Mutating a minibinder against ribosomal protein bL21

The target was bL21, a protein of the large ribosomal subunit from Ureaplasma parvum serovar 3. The site comprised several strands and neighboring loops, with hydrophobic side chains lying among polar and charged ones.

Target sequence: MFAIFQTGGKQYKVQQGEKIYVEKLDLEVGSKISFDQVIMVEGSVGTPFVKNAVVNATVIKQGKQKKINIIKFKSKKHHLKRQGHRQPYTQLVIDSISVK

Starting binder, a helical design of 69 residues: DSSFIRILIRMLERLEPEATGEDRRIVREYIRMLREMLRRGEDDKDEDVERLLIQIVNTIREILARLQQ

Predicted structure:
């Protein structure tokens, strides 16, 4: 069973048992969270959200992404400008997808 | 795997007779595109494929919202 839910302005396609990375949530590892902004559950889409659909997840990790080097080019050869940035993330495991 | 692509094709096929005008044209185009992706063996988990599939879901939602008005 597939679902698509929305959090942090982003949409994620998931199945039960899947591990995904989302934008950082201020929750402790082991915390349970439910997402009710479900835009699709297999066979149904929401306008705007699927009624009585919930994606249940558990926080399994808090971290930061690998450093991203942003390189800007104007022509073939010039000085490289590198900007380091590590986006915070939360890793979730999808415990269940529920539709009443 | 292509399970999600097949689900979307089925949903679009059910929507097509309900859709009118440009919306029906768009639905037919997505069906054609998704069938081609199946024939090529495209994977639901590929990043570019997944982004397209989510876009199609949002288009379906917009069309359904218009039909409910």
């Amino acid at each position: 069973m597939f679902a698509i839910f929305q959090t942090g302005g982003k949409q994620y396609k998931v199945q039960q048992g899947e591990k995904i990375y989302v934008e950082k949530l201020d929750l402790e590892v082991g915390s349970k969270i439910s997402f009710d902004q479900v835009i699709m559950v297999e066979g149904s889409v929401g306008t705007p959200f699927v009624k009585n659909a919930v994606v249940n997840a558990t926080v399994i990790k808090q971290g930061k992404q690998k450093k991203i080097n942003i390189i800007k080019f104007k022509s073939k050869k010039h000085h490289l400008k590198r900007q380091g940035h590590r986006q915070p993330y939360t890793q979730l495991v999808i415990d269940s997808i529920s539709v009443k | 795997d292509s399970s999600f692509i097949r689900i979307l094709i089925r949903m679009l096929e059910r929507l097509e007779p309900e859709a009118t005008g440009e919306d029906r044209r768009i639905v037919r185009e997505y069906i054609r595109m998704l069938r081609e992706m199946l024939r090529r063996g495209e994977d639901d988990k590929d990043e570019d494929v997944e982004r397209l599939l989510i876009q199609i879901v949002n288009t379906i939602r917009e069309i359904l919202a218009r039909l409910q008005q």

All structures here were computer models of the binder with its target, and the binding outcomes were predicted from them, not measured.

At the start, the binder's helix 1 laid S3, F4, I7 and M11 across target residues F2, I4, K13, M40, E42 and V45. From helix 3, the binder's I54, V57 and I60 covered target Q11, I4, M40 and V45, while binder E50 formed a salt bridge with target K13 and binder N58 hydrogen-bonded to target Q11. Farther along, the binder's R61, A65 and Q68 met target I39 and the stretch from V45 to P48. Each variant was made from the best binder so far, called the working design, and all mutations were in the binder.

1. The binder bearing I7L was predicted to stick to the target better than the starting design. In helix 1, isoleucine had rested against target F2 and E42, whereas leucine lay against target M40 and E42. Binder F4 lost its contact with target I4, and binder M11 its contact with target V45. Leucine is about as hydrophobic but branches farther from the backbone, which may have suited the surface near target M40. I7L was carried forward.

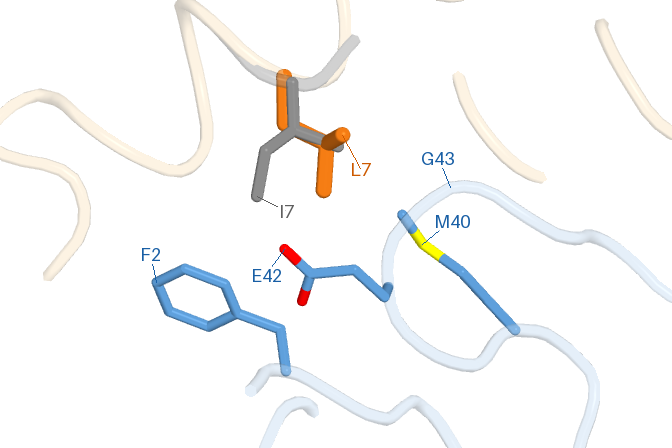
I7L beside target F2, M40, E42 and G43, with the old side chain gray, the new one orange and target residues blue. Here and below, any dashes link polar atoms that lie close in one sampled model; the description keeps to bonds found in a majority of the models.

2. In the models, the variant combining L7K and M11W seemed to bind far less strongly than the working design. In helix 1, the lysine formed a salt bridge with target E42 but gave up target M40, and the tryptophan touched target M40 and V45 where methionine had touched M40 and G43. Among other shifts, binder S3, I60 and A65 lost their contacts with target F2, V45 and T47. A charge beside a hydrophobic patch or an oversized ring could have been responsible, but neither mutation was tried alone.

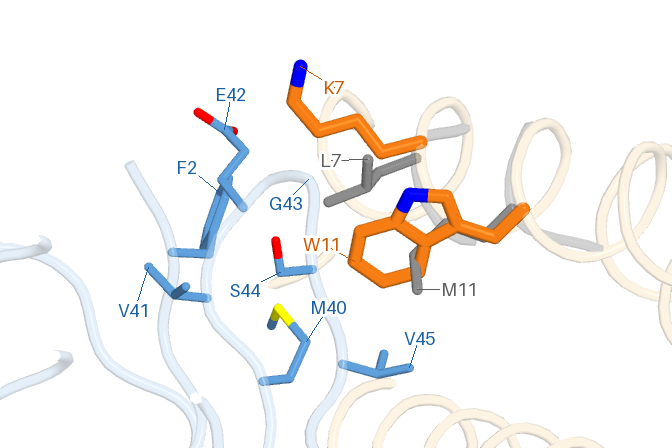
L7K and M11W, with target F2 and the stretch from M40 to V45.

3. For D44A, the prediction was essentially no change from the working design. This loop aspartate had only grazed target F2 and K13, and alanine still brushed K13. The acidic side chain apparently contributed little from the rim of the site, and the mutation was not kept.

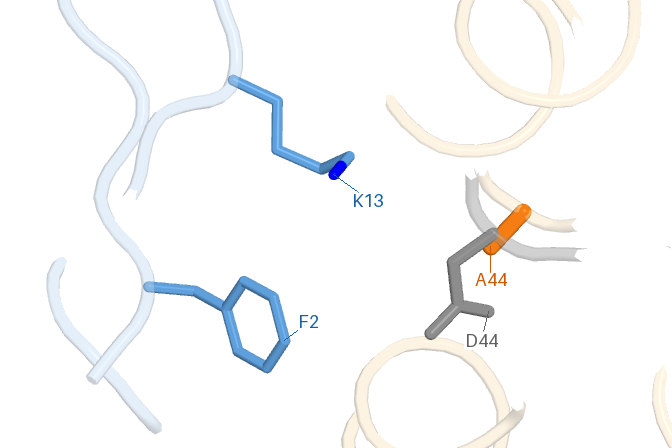
D44A, with target F2 and K13.

4. In terms of predicted binding, R61N made the binder far inferior to the working design. From helix 3, arginine had lain against target I39 and V45 and hydrogen-bonded to the backbone of target G46 and P48. The variant could not be placed reliably, so its contacts were unknown. Asparagine can donate hydrogen bonds too, but was probably too short to cross the hydrophobic surface and reach that loop.

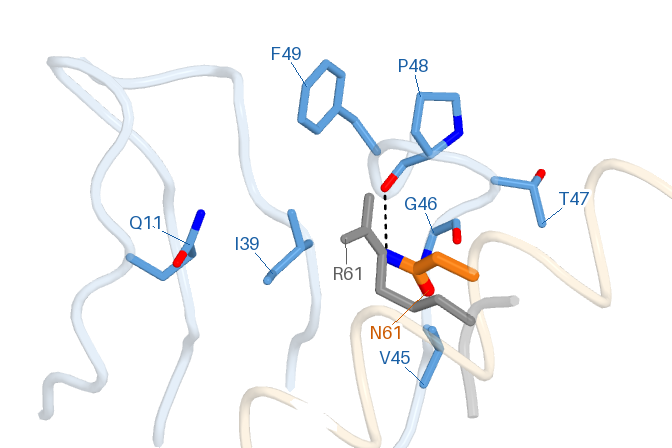
R61N, with target Q11, I39 and V45 through F49.

5. Computed binding by the I60V variant resembled that of the working design. Valine, one carbon smaller, preserved this helix 3 position's contact with target V45, although binder M11 lost touch with target M40. The smaller hydrophobic residue seemed adequate but offered no advantage, so isoleucine stayed.

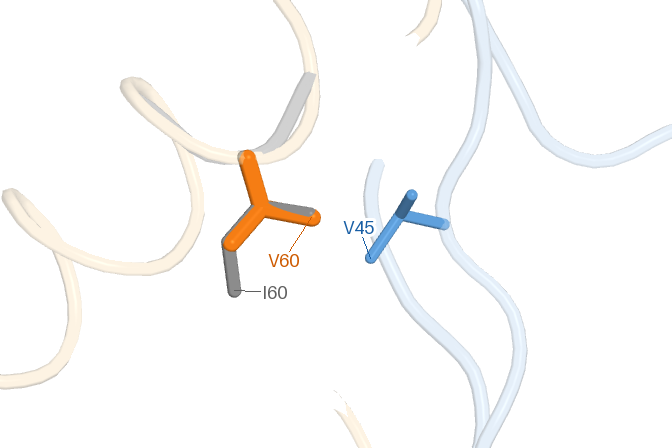
I60V, with target V45.

6. The binder bearing R61Y was predicted to stick far worse than the working design. No dependable arrangement of the complex emerged. Tyrosine offers a hydrophobic face and a hydroxyl, but its rigid ring presumably could not follow arginine's path over target I39 and V45 to the backbone of G46 and P48.

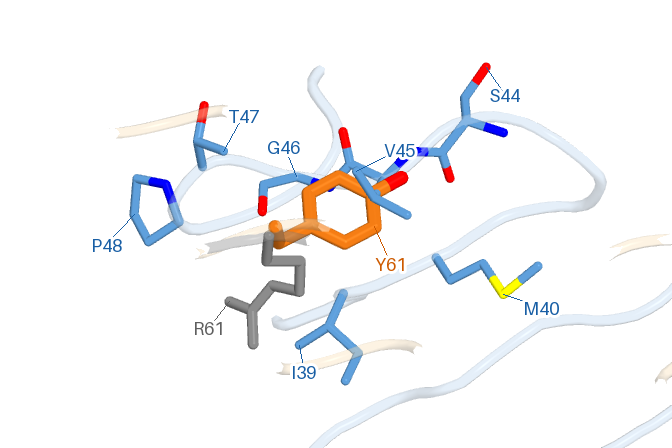
R61Y laid onto the earlier design's pose, with target I39, M40 and S44 through P48.

7. The R61H variant appeared, by prediction, to bind far less strongly than the working design. Its position on the target was also uncertain. Histidine is shorter than arginine and mostly uncharged at neutral pH, so it likely made a poor partner for the backbone carbonyls of the target loop.

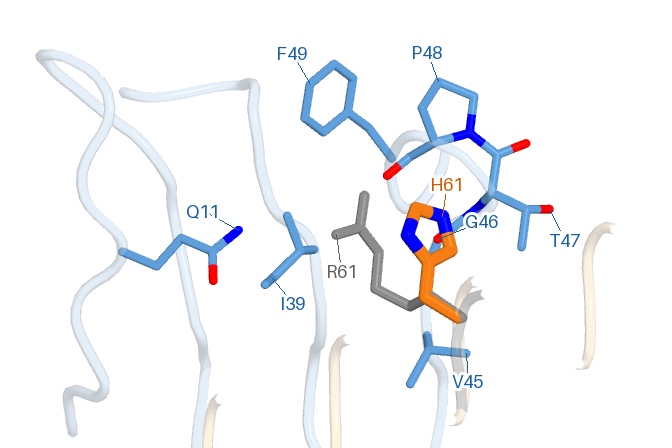
R61H laid onto the earlier design's pose, with target Q11, I39 and V45 through F49.

8. For L38V, the computed result was an improvement on the working design. Neither leucine nor valine at this helix 2 position made lasting contact with the target. Elsewhere, binder D44 gained a backbone hydrogen bond with target K13, and binder E50 came near the like-charged target E18. A small adjustment among the helices was possible, but the contacts did not clearly explain the gain. L38V joined I7L in the working design.

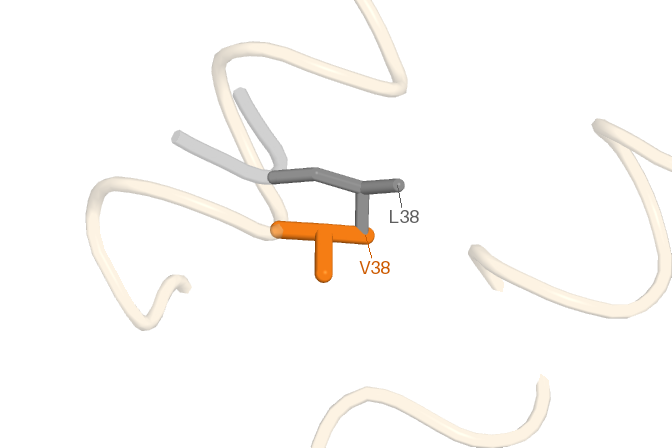
L38V, with no target residue near enough to draw.

9. As for expected binding, S3A left the binder on par with the working design. Alanine in helix 1 sat against target F2 as serine had, suggesting that the hydroxyl was dispensable. The hydrogen bond from binder D44 to target K13 disappeared, as did the close approach of binder E50 to target E18. Serine was retained.

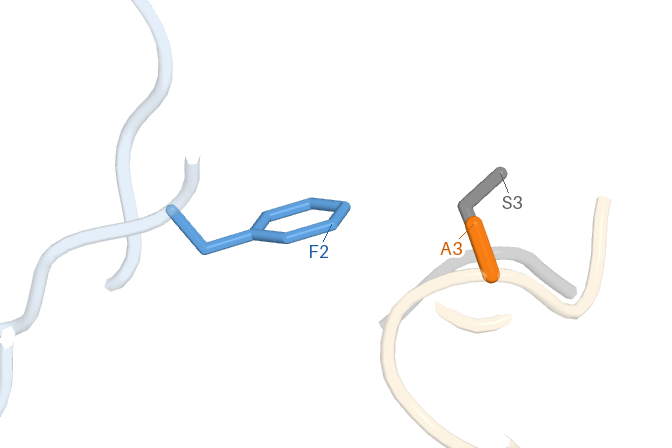
S3A, with target F2.

10. Predicted binding by the D1G variant roughly matched that of the working design. The binder's first residue lay in a loop and had no persistent contact with the target in either form, which probably explained the indifference. The mutation was left out.

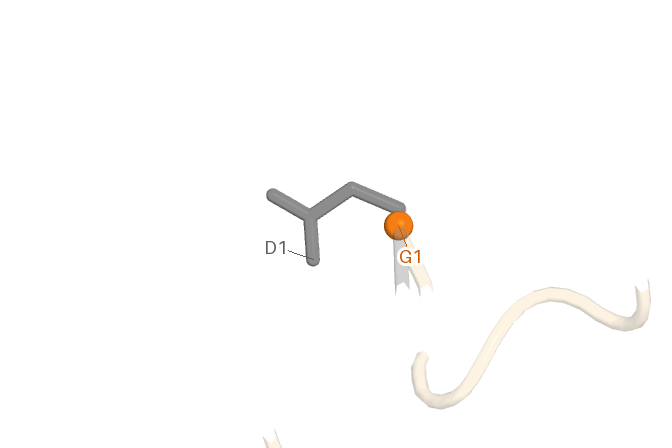
D1G, with no target residue near enough to draw.

11. The binder carrying F4Y was expected to hold the target far worse than the working design. In helix 1, phenylalanine had nestled among target F2, I4, K13 and M40, and tyrosine kept all of these but I4. Binder S3 also lost target F2, binder M11 lost target M40, and binder D44 lost its hydrogen bond with target K13. The added hydroxyl may have been costly to bury in this largely hydrophobic spot, or may have displaced the ring.

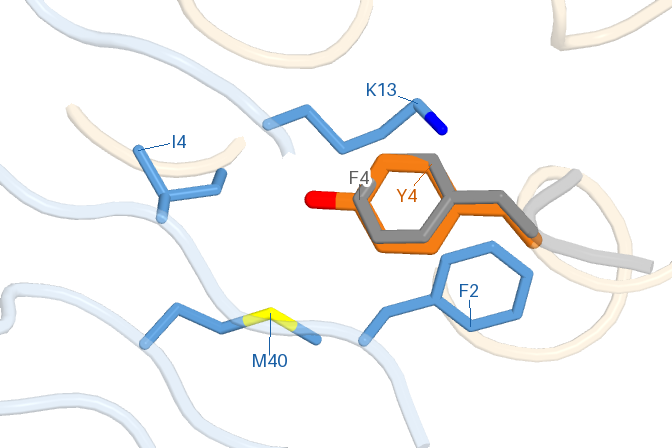
F4Y, with target F2, I4, K13 and M40.

12. The I54Q variant seemed in the models to bind far less strongly than the working design. Isoleucine in helix 3 had leaned on target Q11 and K13, and the variant gave no trustworthy placement to compare. Although those target residues have polar tips, their stems are hydrocarbon, and a branched hydrophobic side chain plausibly covered them better than glutamine could.

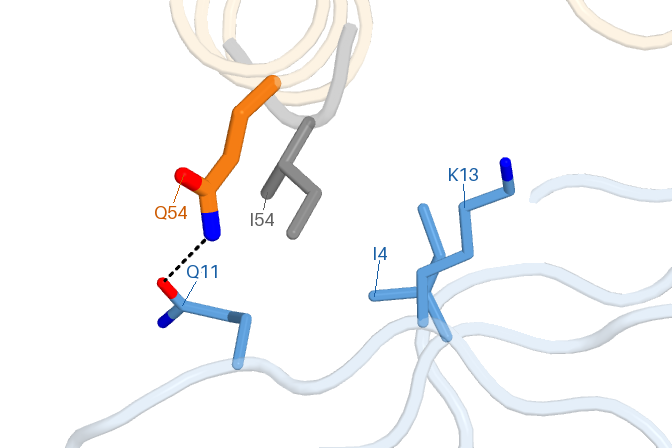
I54Q, with target I4, Q11 and K13.

13. For I60M together with L64Y, the prediction was an improvement on the working design. In helix 3, methionine maintained isoleucine's contact with target V45, and tyrosine settled against V45 where leucine had only skimmed target V45 and T47. Binder M11 gained a contact with target S44, while binder D44 lost its hydrogen bond with target K13 and binder E50 drew away from target E18. Fuller coverage of target V45 was a reasonable explanation, though neither mutation could be credited separately. Both were carried forward.

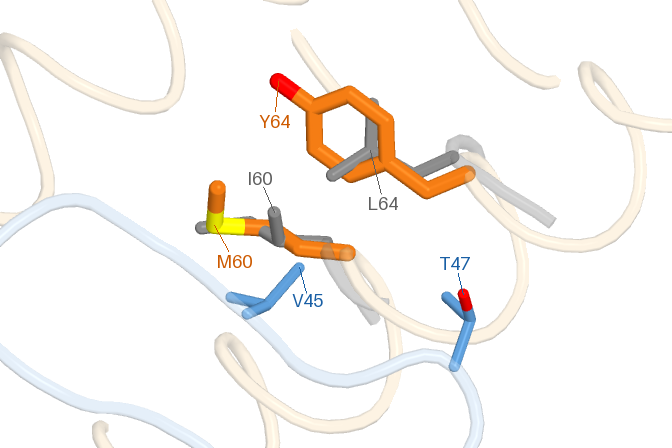
I60M and L64Y, with target V45 and T47.

14. In terms of modeled binding, L8H plus R14K made the binder far inferior to the working design. In helix 1, leucine had lightly touched target M40, and arginine had hydrogen-bonded to the backbone of target G43. The variant had no well-defined position on the target. Histidine may have disturbed hydrophobic packing, or the shorter lysine may have missed that backbone, but the effects could not be separated.

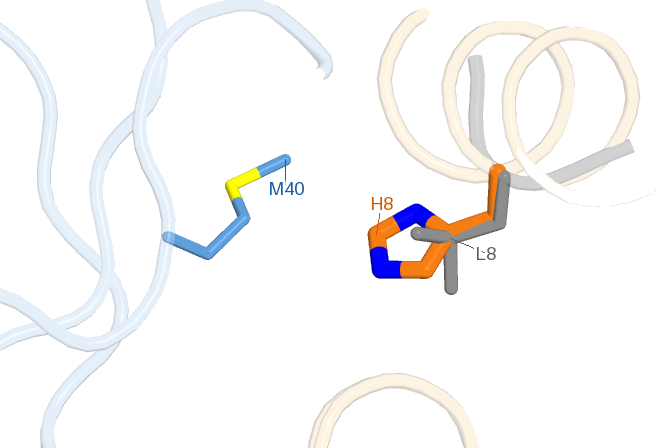
The L8H mutation, with target M40.

15. Computed binding by the V57F variant trailed far behind that of the working design. Valine in helix 3 had fitted against target I4 and M40, and phenylalanine reached target I39 and V45 as well. However, binder M11 lost target M40 and S44, and binder E50 lost its salt bridge with target K13. The ring probably wedged the surfaces apart, so that touching more residues locally cost contacts elsewhere.

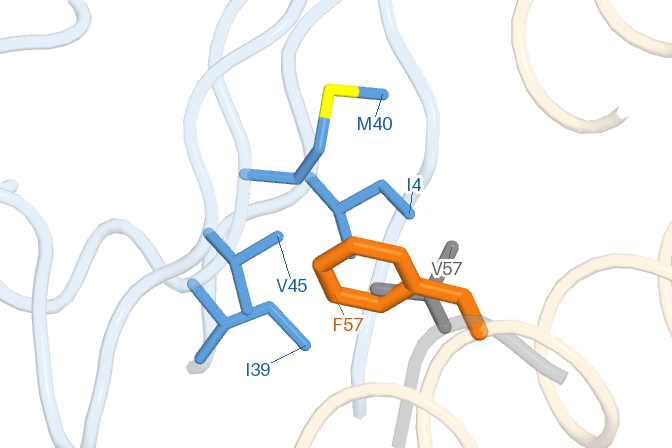
V57F, with target I4, I39, M40 and V45.

16. The binder bearing A65R was predicted to stick about as well as the working design. Late in helix 3, alanine had rested on target T47, which arginine only grazed. This edge position apparently left room for a long side chain without rewarding it, and alanine stayed.

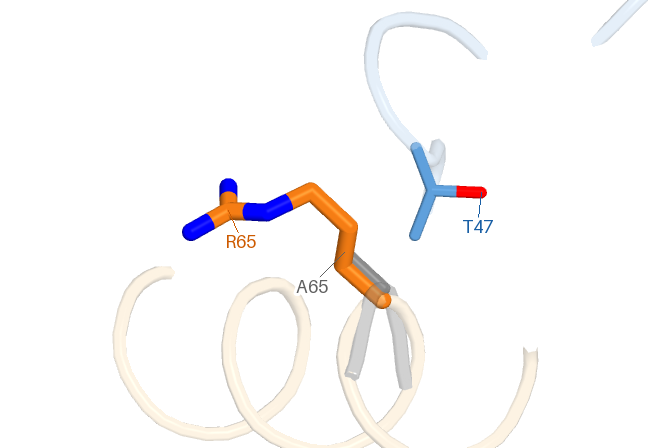
A65R, with target T47.

17. The R61W variant appeared in the predictions to bind far less strongly than the working design. It could not be positioned with any certainty. Tryptophan has ample surface for target I39 and V45, but presumably could not also reproduce arginine's hydrogen bonds to the backbone of target G46 and P48, a limitation consistent with the asparagine, tyrosine and histidine results.

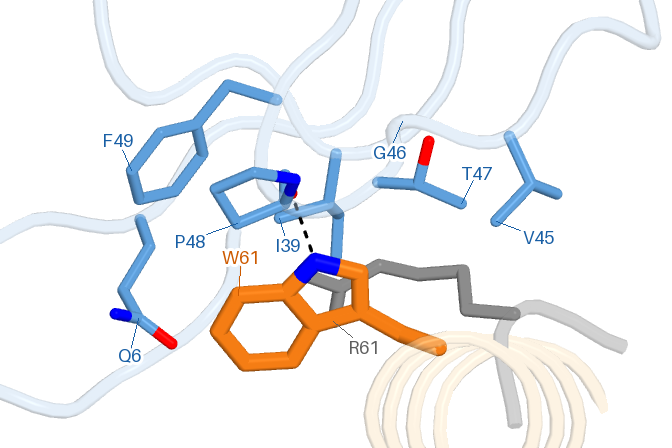
R61W, with target Q6, I39 and V45 through F49.

18. F4Y, now tried with M60 and Y64 in the binder, made predicted binding far inferior to that of the working design. Tyrosine again touched target F2, K13 and M40 but lost I4, this time with no losses elsewhere. That pointed to a poor local fit of the hydroxyl as the likelier problem in both variants.

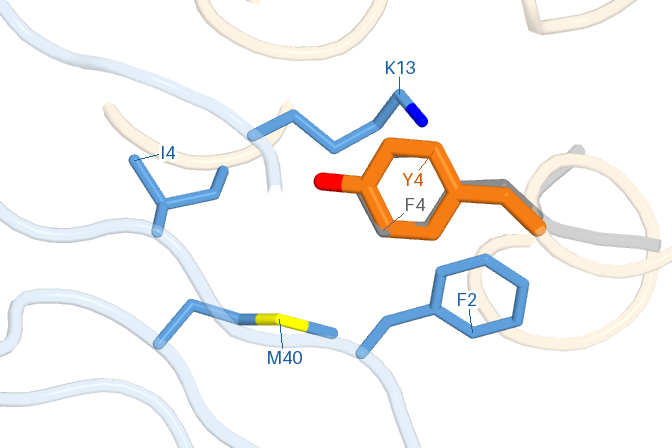
F4Y, with target F2, I4, K13 and M40.

The best design overall was variant 13, carrying I7L, L38V, I60M and L64Y. It was predicted to bind far better than the starting design, and its interface was modeled with confidence.

Final sequence: DSSFIRLLIRMLERLEPEATGEDRRIVREYIRMLREMVRRGEDDKDEDVERLLIQIVNTMREIYARLQQ

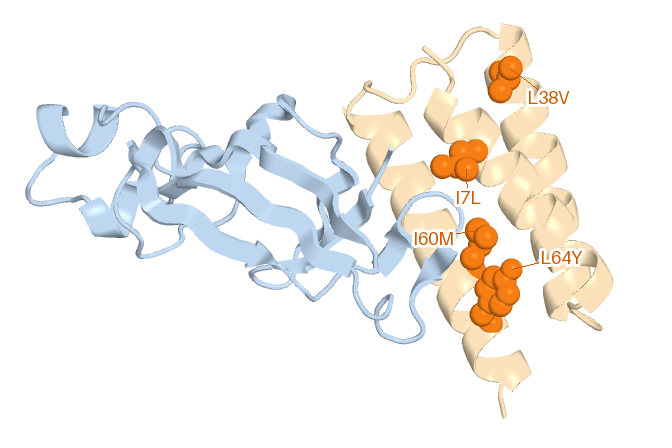
The whole final complex, with the target pale blue, the binder pale orange and side chains that differ from the start as orange spheres.

Taken together, the predictions favored a binder whose helices 1 and 3 covered target I4, M40 and V45 with well-fitted hydrophobic side chains. On the binder, that meant phenylalanine at 4, leucine at 7, isoleucine at 54, a compact valine at 57, and methionine at 60 paired with tyrosine at 64. Arginine at 61 was preferred to every replacement tried, probably because it combined a long hydrophobic stem with hydrogen bonds to the target backbone. The final model also held polar links from binder R14, E50, N58 and Q68 to target G43, K13, Q11 and T47, respectively, though none was tested alone. Away from the interface, valine was favored at binder position 38 for unclear reasons.

The mutations tried at binder positions 1, 3, 44 and 65 made little difference. The predictions argued against adding polarity at 4 or 54, adding bulk at 57, replacing R61, and pairing L7K with M11W or L8H with R14K.